Client: The target is a Knr4/Smi1-like domain-containing protein from Legionella.

Target sequence: MPVLAKTPENISKVLGHYANLLDNWNGEHALSPDRSAIRNANYFWDLIQESDVDLPSVHLTEDGEINFLWEFDDNPIYLDIGFIGDGFSVYAVDIDEKEIIEEKEYFDKDVIECLLNILKLKVHLR

Starting minibinder: MISKRRQRMELRYELYKEVKEFKKKKEENGSDNFDDELFEFLERLSEEYGYNDIEFFVKKFLDR

Computed backbone of the complex, before any changes:
């Protein structure tokens, strides 16, 4: 997949592309994402678009995990939200290299809302 | 025991730090050799981490 400009249209196209992948999509046995992971990622993506927050970088891993990544100048300086199976993981780092790691086996909407609020707070720091 | 998913998240952060340092050096030095240096950088990361998506991932961080 070529690197595309970070726009809402391109992110939507990338997520749509991931939804159509089959196993072995990289020629080295990479797993396609589960339908639940795609559904949850698209739901989160809809919330991002409605909220006028900074756009993420979006990636698909060899394990079929869909990751949304942000970089910021202040805490958290790095935010990685990955959708796999029925749930998601959060990996955040502050400027002191303190890690915050959260793993959920289901789509916990309270945590998702907390993450969205963090992203909303970053809008004015750009 | 660290889960496989956690290990990959930590790997992505390590790669991010490598790319950030690479960008900083290029901004400070202004390089006519950028493509050669990027190629060597990608080869080193690929050998060290063995991650198939390193080139795509690194290019995403650099283009941002």
């Amino acid at each position: 997949m070529p690197v595309l400009a970070k726009t809402p249209e391109n992110i939507s196209k990338v997520l749509g592309h991931y939804a159509n992948l089959l196993d072995n999509w990289n020629g080295e046995h990479a797993l396609s994402p589960d339908r639940s992971a795609i559904r949850n990622a698209n739901y989160f993506w809809d919330l991002i678009q409605e909220s006028d927050v900074d756009l993420p970088s979006v990636h698909l891993t060899e394990d079929g995990e869909i990751n949304f990544l942000w970089e910021f100048d202040d805490n958290p300086i790095y935010l990685d939200i990955g959708f796999i199976g029925d749930g998601f993981s959060v990996y955040a780092v502050d400027i002191d290299e303190k890690e915050i790691i959260e793993e959920k086996e289901y789509f916990d909407k309270d945590v998702i809302e907390c993450l969205l609020n963090i992203l909303k707070l970053k809008v004015h720091l750009r | 025991m660290i889960s496989k998913r956690r290990q990959r998240m930590e790997l992505r952060y390590e790669l991010y730090k490598e790319v950030k340092e690479f960008k900083k050096k290029k901004e400070e030095n202004g390089s006519d050799n950028f493509d050669d240096e990027l190629f060597e950088f990608l080869e080193r990361l690929s050998e060290e981490y063995g991650y198939n998506d390193i080139e795509f991932f690194v290019k995403k961080f650099l283009d941002r």

Consultant: Every structure and outcome here comes from computational prediction, not from measurement.

Client: True or false: M9K, in the binder's first helix, strengthens binding to the target.

Consultant: False; predicted binding is essentially unchanged. M9 rests against the target's strand residues D80, S89, V90 and Y91. Lysine still lies against D80 and Y91, forms salt bridges with E65 and D80, and hydrogen bonds to S89. The new polar contacts may only just repay the cost of drawing a charge out of water. The starting design remains the current lead.

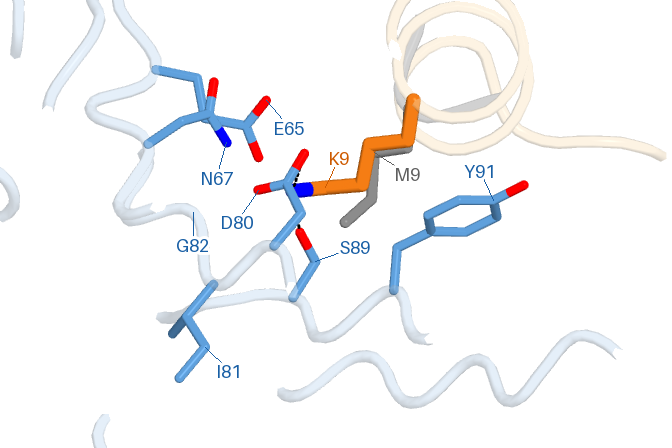
M9K near target E65, D80, S89 and Y91, with the old side chain gray, the new one orange and the target's residues blue. Dashes in these pictures mark polar contacts in a single prediction; some don't hold up in repeat predictions, and the text doesn't count them.

Client: Compare the R5Q variant with the current lead: which binds more tightly?

Consultant: The R5Q variant, by the predictions. R5, early in the first helix, touches the target's E65, I84 and S89, hydrogen bonds to S89 and forms a salt bridge with E103. Glutamine gives up that bridge but hydrogen bonds to E65, S89 and the backbone of G82. A shorter, neutral amide that can both donate and accept hydrogen bonds seems to fit this spot better. R5Q is carried forward in the current lead.

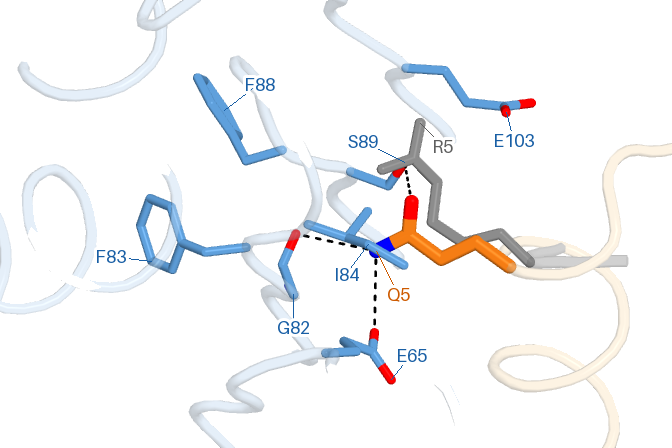
R5Q near target E65, G82, I84, S89 and E103.

Client: Should R12I be avoided?

Consultant: Yes, predicted binding drops sharply. R12 reaches from the first helix to form salt bridges with the target's E65 and D80. With isoleucine, no reliable bound arrangement emerges. A short hydrocarbon cannot pair with either acid, which probably explains the loss.

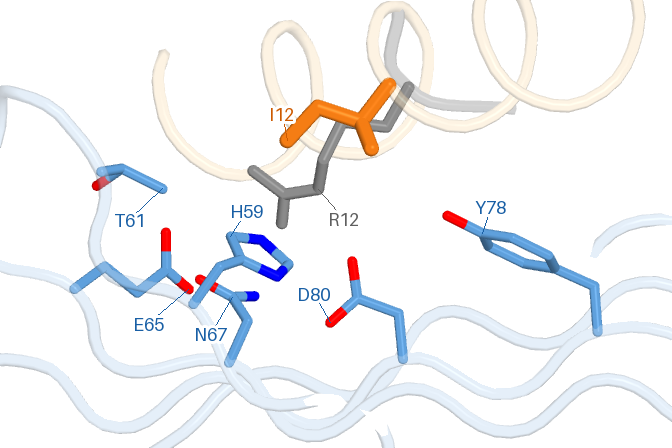
R12I near target E65, N67 and D80.

Client: Suppose F56L were introduced into the binder's third helix. What would happen to binding?

Consultant: It would be expected to weaken. In the current lead, F56 lies against the target's H59, whereas leucine only grazes V3. The binder's F57 and F61 also lose contact with target T61 and L69, respectively. Leucine is still hydrophobic, but it may lack the broad, flat face that seats this helix on the target's strands.

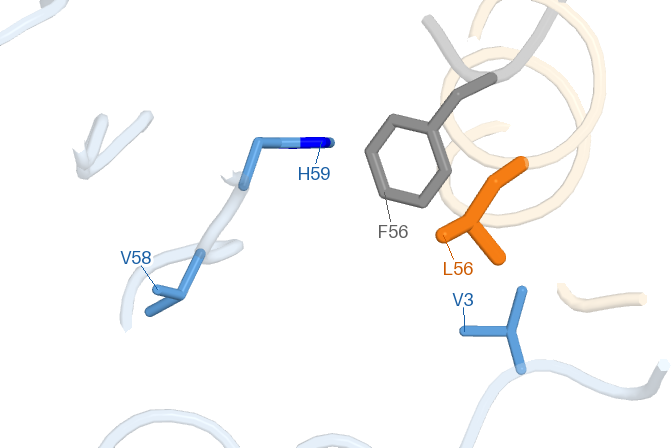
F56L near target V3, V58 and H59.

Client: Tell me whether the Y13I variant gains or loses affinity.

Consultant: It loses a great deal of predicted affinity. Y13, in the first helix, nestles against the target's Y78, Y91, V93 and E97, and hydrogen bonds to E97. The isoleucine variant cannot be placed on the target with confidence. It has neither the ring nor the hydroxyl, so hydrophobicity alone appears insufficient here.

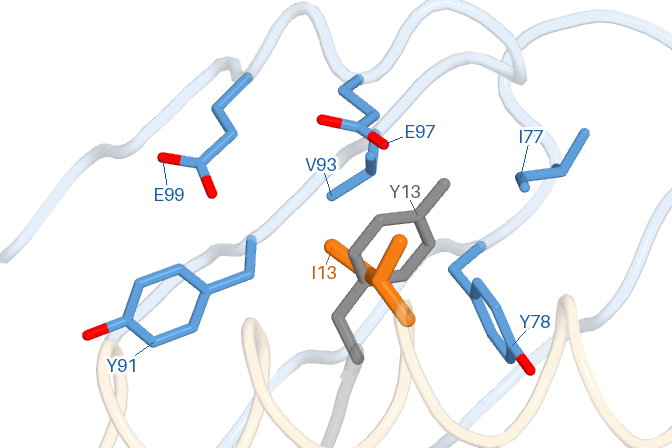
Y13I near target Y78, Y91, V93 and E97.

Client: True or false: D53N strengthens binding.

Consultant: False; modelled binding gets weaker. D53, in the third helix, hydrogen bonds to the target's H59 and the backbone of E62, and touches T61 and E62, despite sharing E62's negative charge. Asparagine removes that repulsion and hydrogen bonds to E62, but merely rests against H59. I infer that the bond to the histidine is worth more than the charge relief.

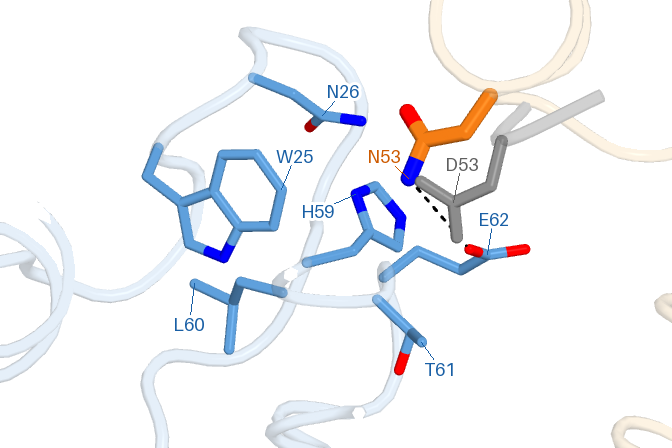
D53N near target H59, T61 and E62.

Client: Between the F56V variant and the current lead, which binds more tightly?

Consultant: The current lead, by a wide predicted margin. Valine removes the ring that meets target H59, and no dependable complex is found. It is smaller than leucine and less comfortable in a helix, either of which could explain why it fares worse still.

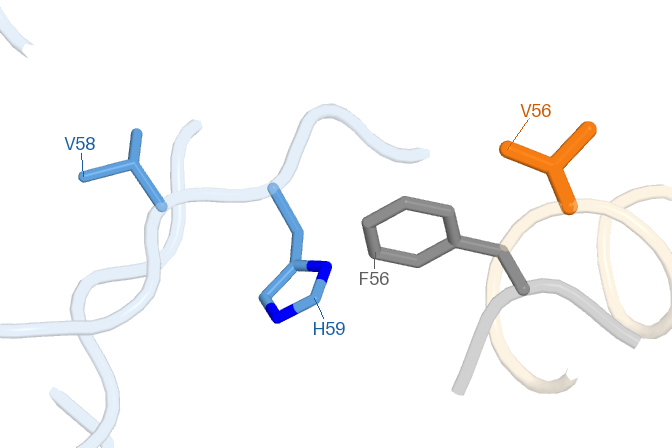
F56V near target V58 and H59.

Client: Is Y13V a swap to avoid?

Consultant: Yes, computed binding falls steeply. As with isoleucine, the binder has no convincing position on the target. Valine is probably too short to fill the space among the target's Y78, Y91 and V93, and its side chain cannot hydrogen bond to E97.

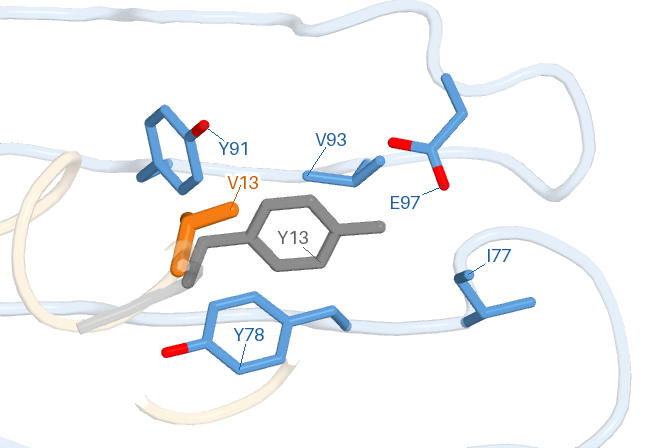
Y13V, with the variant laid onto the earlier design's pose, near target Y78, Y91, V93 and E97.

Client: Suppose K60A went into the third helix. What would happen?

Consultant: Binding would probably weaken, according to the predictions. K60 lies against the target's S57, while alanine only brushes V3 and H59. The binder's F56 also comes away from H59. The long lysine may help hold this part of the helix in place, in a way a methyl group cannot.

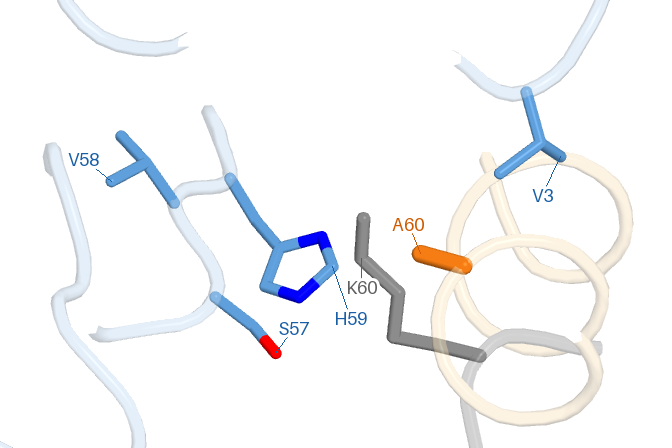
K60A near target V3, S57 and H59.

Client: Does the M9R variant gain or lose affinity?

Consultant: It loses predicted affinity. In the current lead, M9 touches the target's D80, I81, S89, V90 and Y91. Arginine keeps most of that, hydrogen bonds to S89 and forms salt bridges with E65 and D80. But the binder shifts, and its Q5 and R12 both lose their bonds to E65. Lysine paired with the same acids at no net cost in the starting design, so the trouble may be arginine's bulkier tip displacing its neighbors.

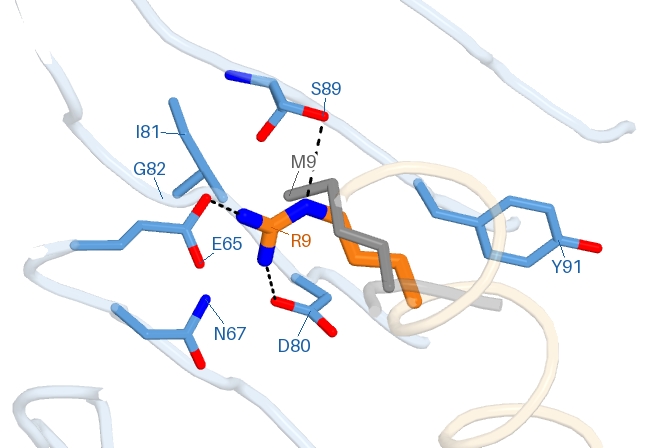
M9R near target E65, D80, S89 and Y91.

Client: True or false: D53P strengthens binding.

Consultant: False; predicted binding is far weaker, and no trustworthy bound arrangement remains. Proline cannot reproduce aspartate's hydrogen bond to target H59. It also lacks a backbone NH and may distort the early part of the third helix, which could be why it does worse than asparagine.

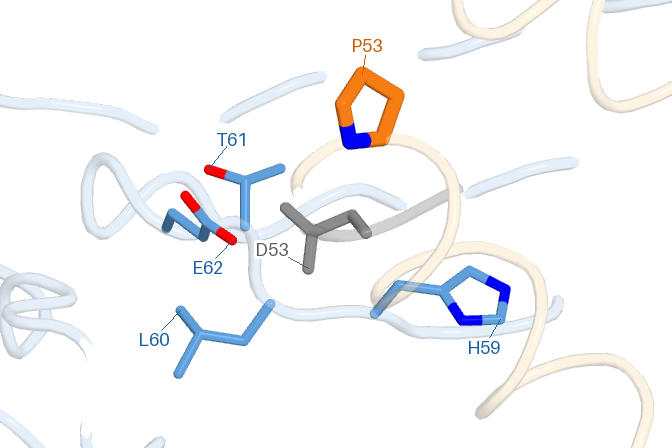
D53P near target H59, T61 and E62.

Client: Compare the R12K variant with the current lead: which binds more tightly?

Consultant: The current lead is predicted to, by far. Lysine keeps the positive charge, yet the variant finds no credible placement. Arginine's longer reach and forked tip can engage the target's E65 and D80 together. With both isoleucine and lysine faring so poorly, that geometry seems to matter, and charge alone is not enough.

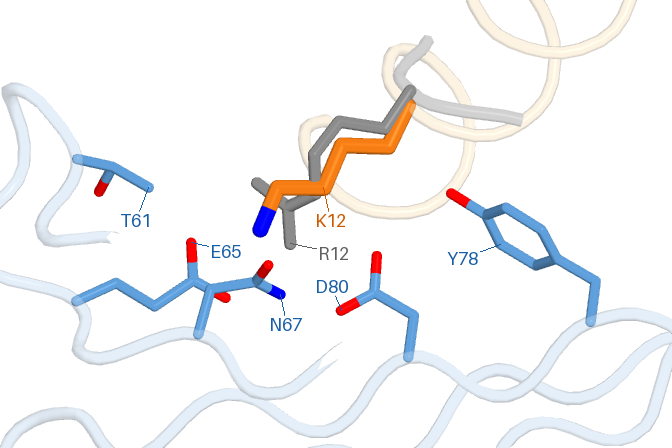
R12K, with the variant laid onto the earlier design's pose, near target E65, N67 and D80.

Client: Should Y16N be avoided?

Consultant: Yes, it brings a large drop in predicted binding. Y16, one helical turn beyond the binder's Y13, lies against the target's E71 and Y78. With asparagine, the complex cannot be modelled reliably. A small amide probably cannot replace the surface the ring covers, and it is also a poorer helix former.

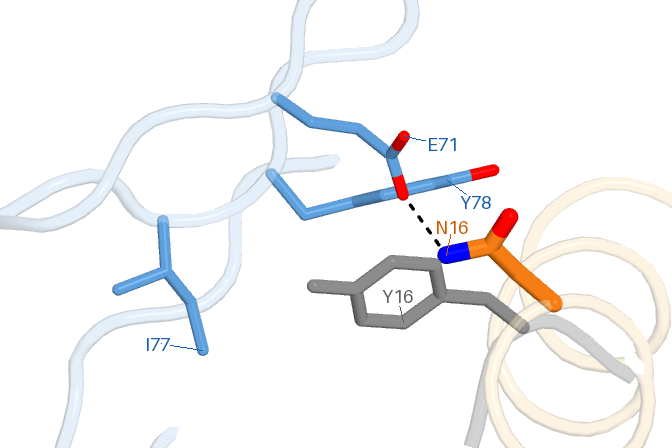
Y16N near target E71, I77 and Y78.

Client: What would happen to binding if M9S were introduced?

Consultant: It would be expected to weaken. Of methionine's contacts on the target's strands, serine keeps only Y91. The binder's Q5 loses its hydrogen bond to target E65, and F56 leaves target H59. Taken with lysine and arginine, this suggests position 9 needs a long, slender side chain that fills the space without crowding it.

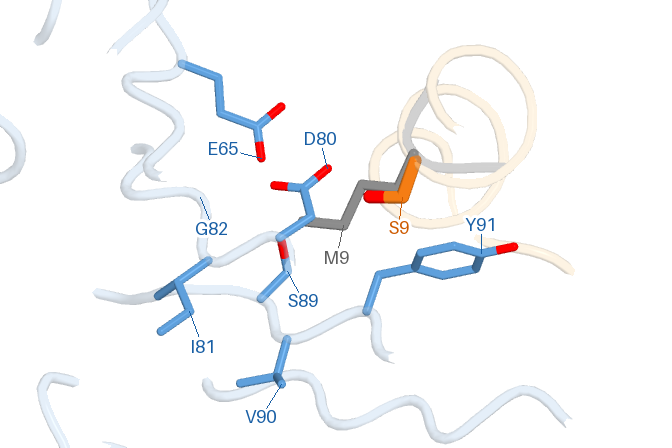
M9S near target D80, I81, S89, V90 and Y91.

Client: Tell me whether the G50P variant gains or loses affinity.

Consultant: It gains a great deal of predicted affinity. G50 sits in the loop just before the third helix and has no consistent contact with the target. Proline itself only skims target E62, but the backbone of the binder's Y51 now hydrogen bonds to that residue. The binder's D53 moves away from E62, losing its contacts there along with the repulsion, while keeping its bond to H59. In the first helix, R12 now touches target N67 and Y16 hydrogen bonds to target E71, though that bond also appears in weaker variants.

Proline's own contact hardly explains the gain. More likely, it stiffens a flexible loop and positions the start of the helix. G50P joins R5Q in the current lead.

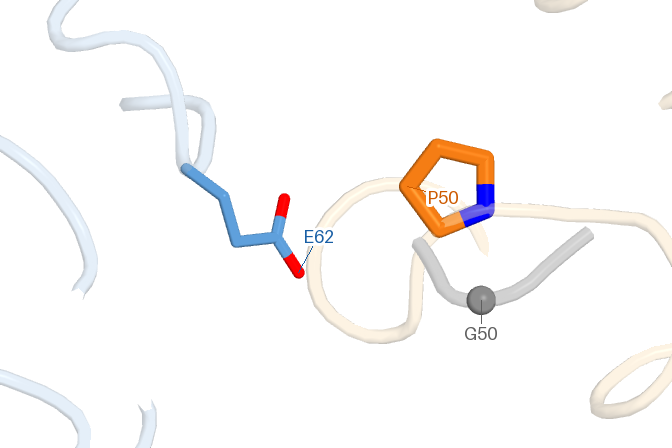
G50P, with the old binder laid onto the new pose, near target E62.

Client: True or false: E10I strengthens binding.

Consultant: False; computed binding is much weaker. E10, in the first helix, rests on the target's Y91, close to the similarly charged E99. Isoleucine removes that repulsion and still touches Y91, yet the binder's M9 loses Y91, and its Q5 and R12 lose their bonds to target E65. The branched side chain may nudge the helix out of position, but the contacts at position 10 do not themselves explain so large a loss. E10 stays.

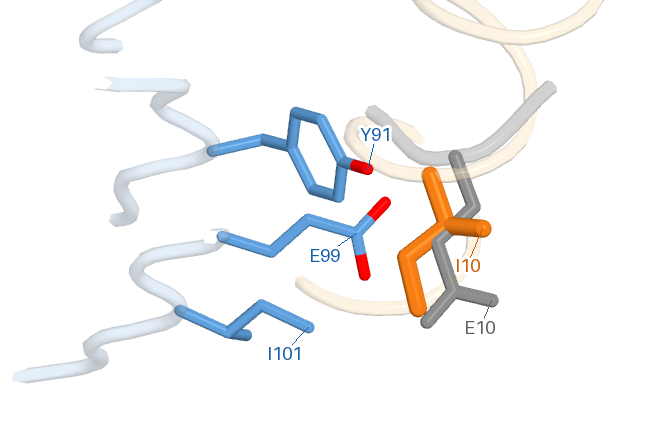
E10I near target Y91, E99 and I101.

Client: Which design comes out best overall?

Consultant: The one with R5Q+G50P. It is predicted to bind far better than the starting design, with a confidently modelled interface.

Its sequence: MISKQRQRMELRYELYKEVKEFKKKKEENGSDNFDDELFEFLERLSEEYPYNDIEFFVKKFLDR

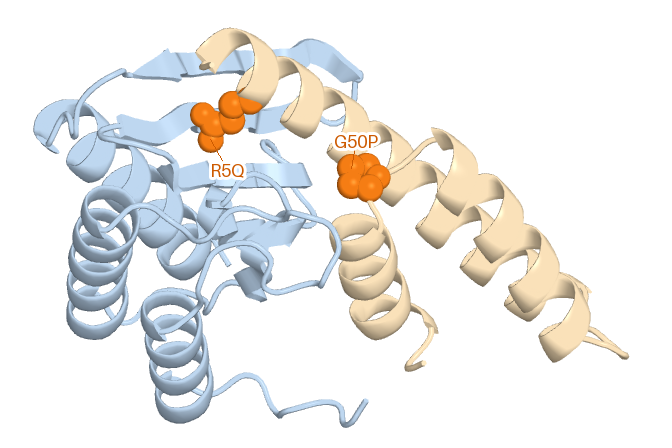
The whole final complex, with the target pale blue, the binder pale orange and the side chains that differ from the start as orange spheres.

Client: What does this target want from a binder?

Consultant: The predictions favor two helices lying against its strands. On the binder's first helix, they favor arginine at 12 to span target E65 and D80, and tyrosines at 13 and 16 to cover the patch formed by target Y78, Y91, V93, E97 and E71. Position 5 prefers glutamine to arginine, hydrogen bonding to target E65, G82 and S89. Position 9 suits a long, slender side chain such as methionine, and position 10 does better with glutamate than isoleucine.

Around the third helix, they favor proline in the loop at 50, aspartate at 53 to hydrogen bond to target H59, phenylalanine at 56 to rest against that histidine, and lysine at 60, which reaches target S57 and E71 in the best design.

They argue against shrinking the aromatics at 13, 16 and 56, replacing R12 even with lysine, putting serine or arginine at 9, trimming K60 to alanine, or placing proline within the helix at 53. Nor do they reward every tidying of charges: the swaps that directly removed a repulsion, at binder positions 10 and 53, all lowered predicted binding.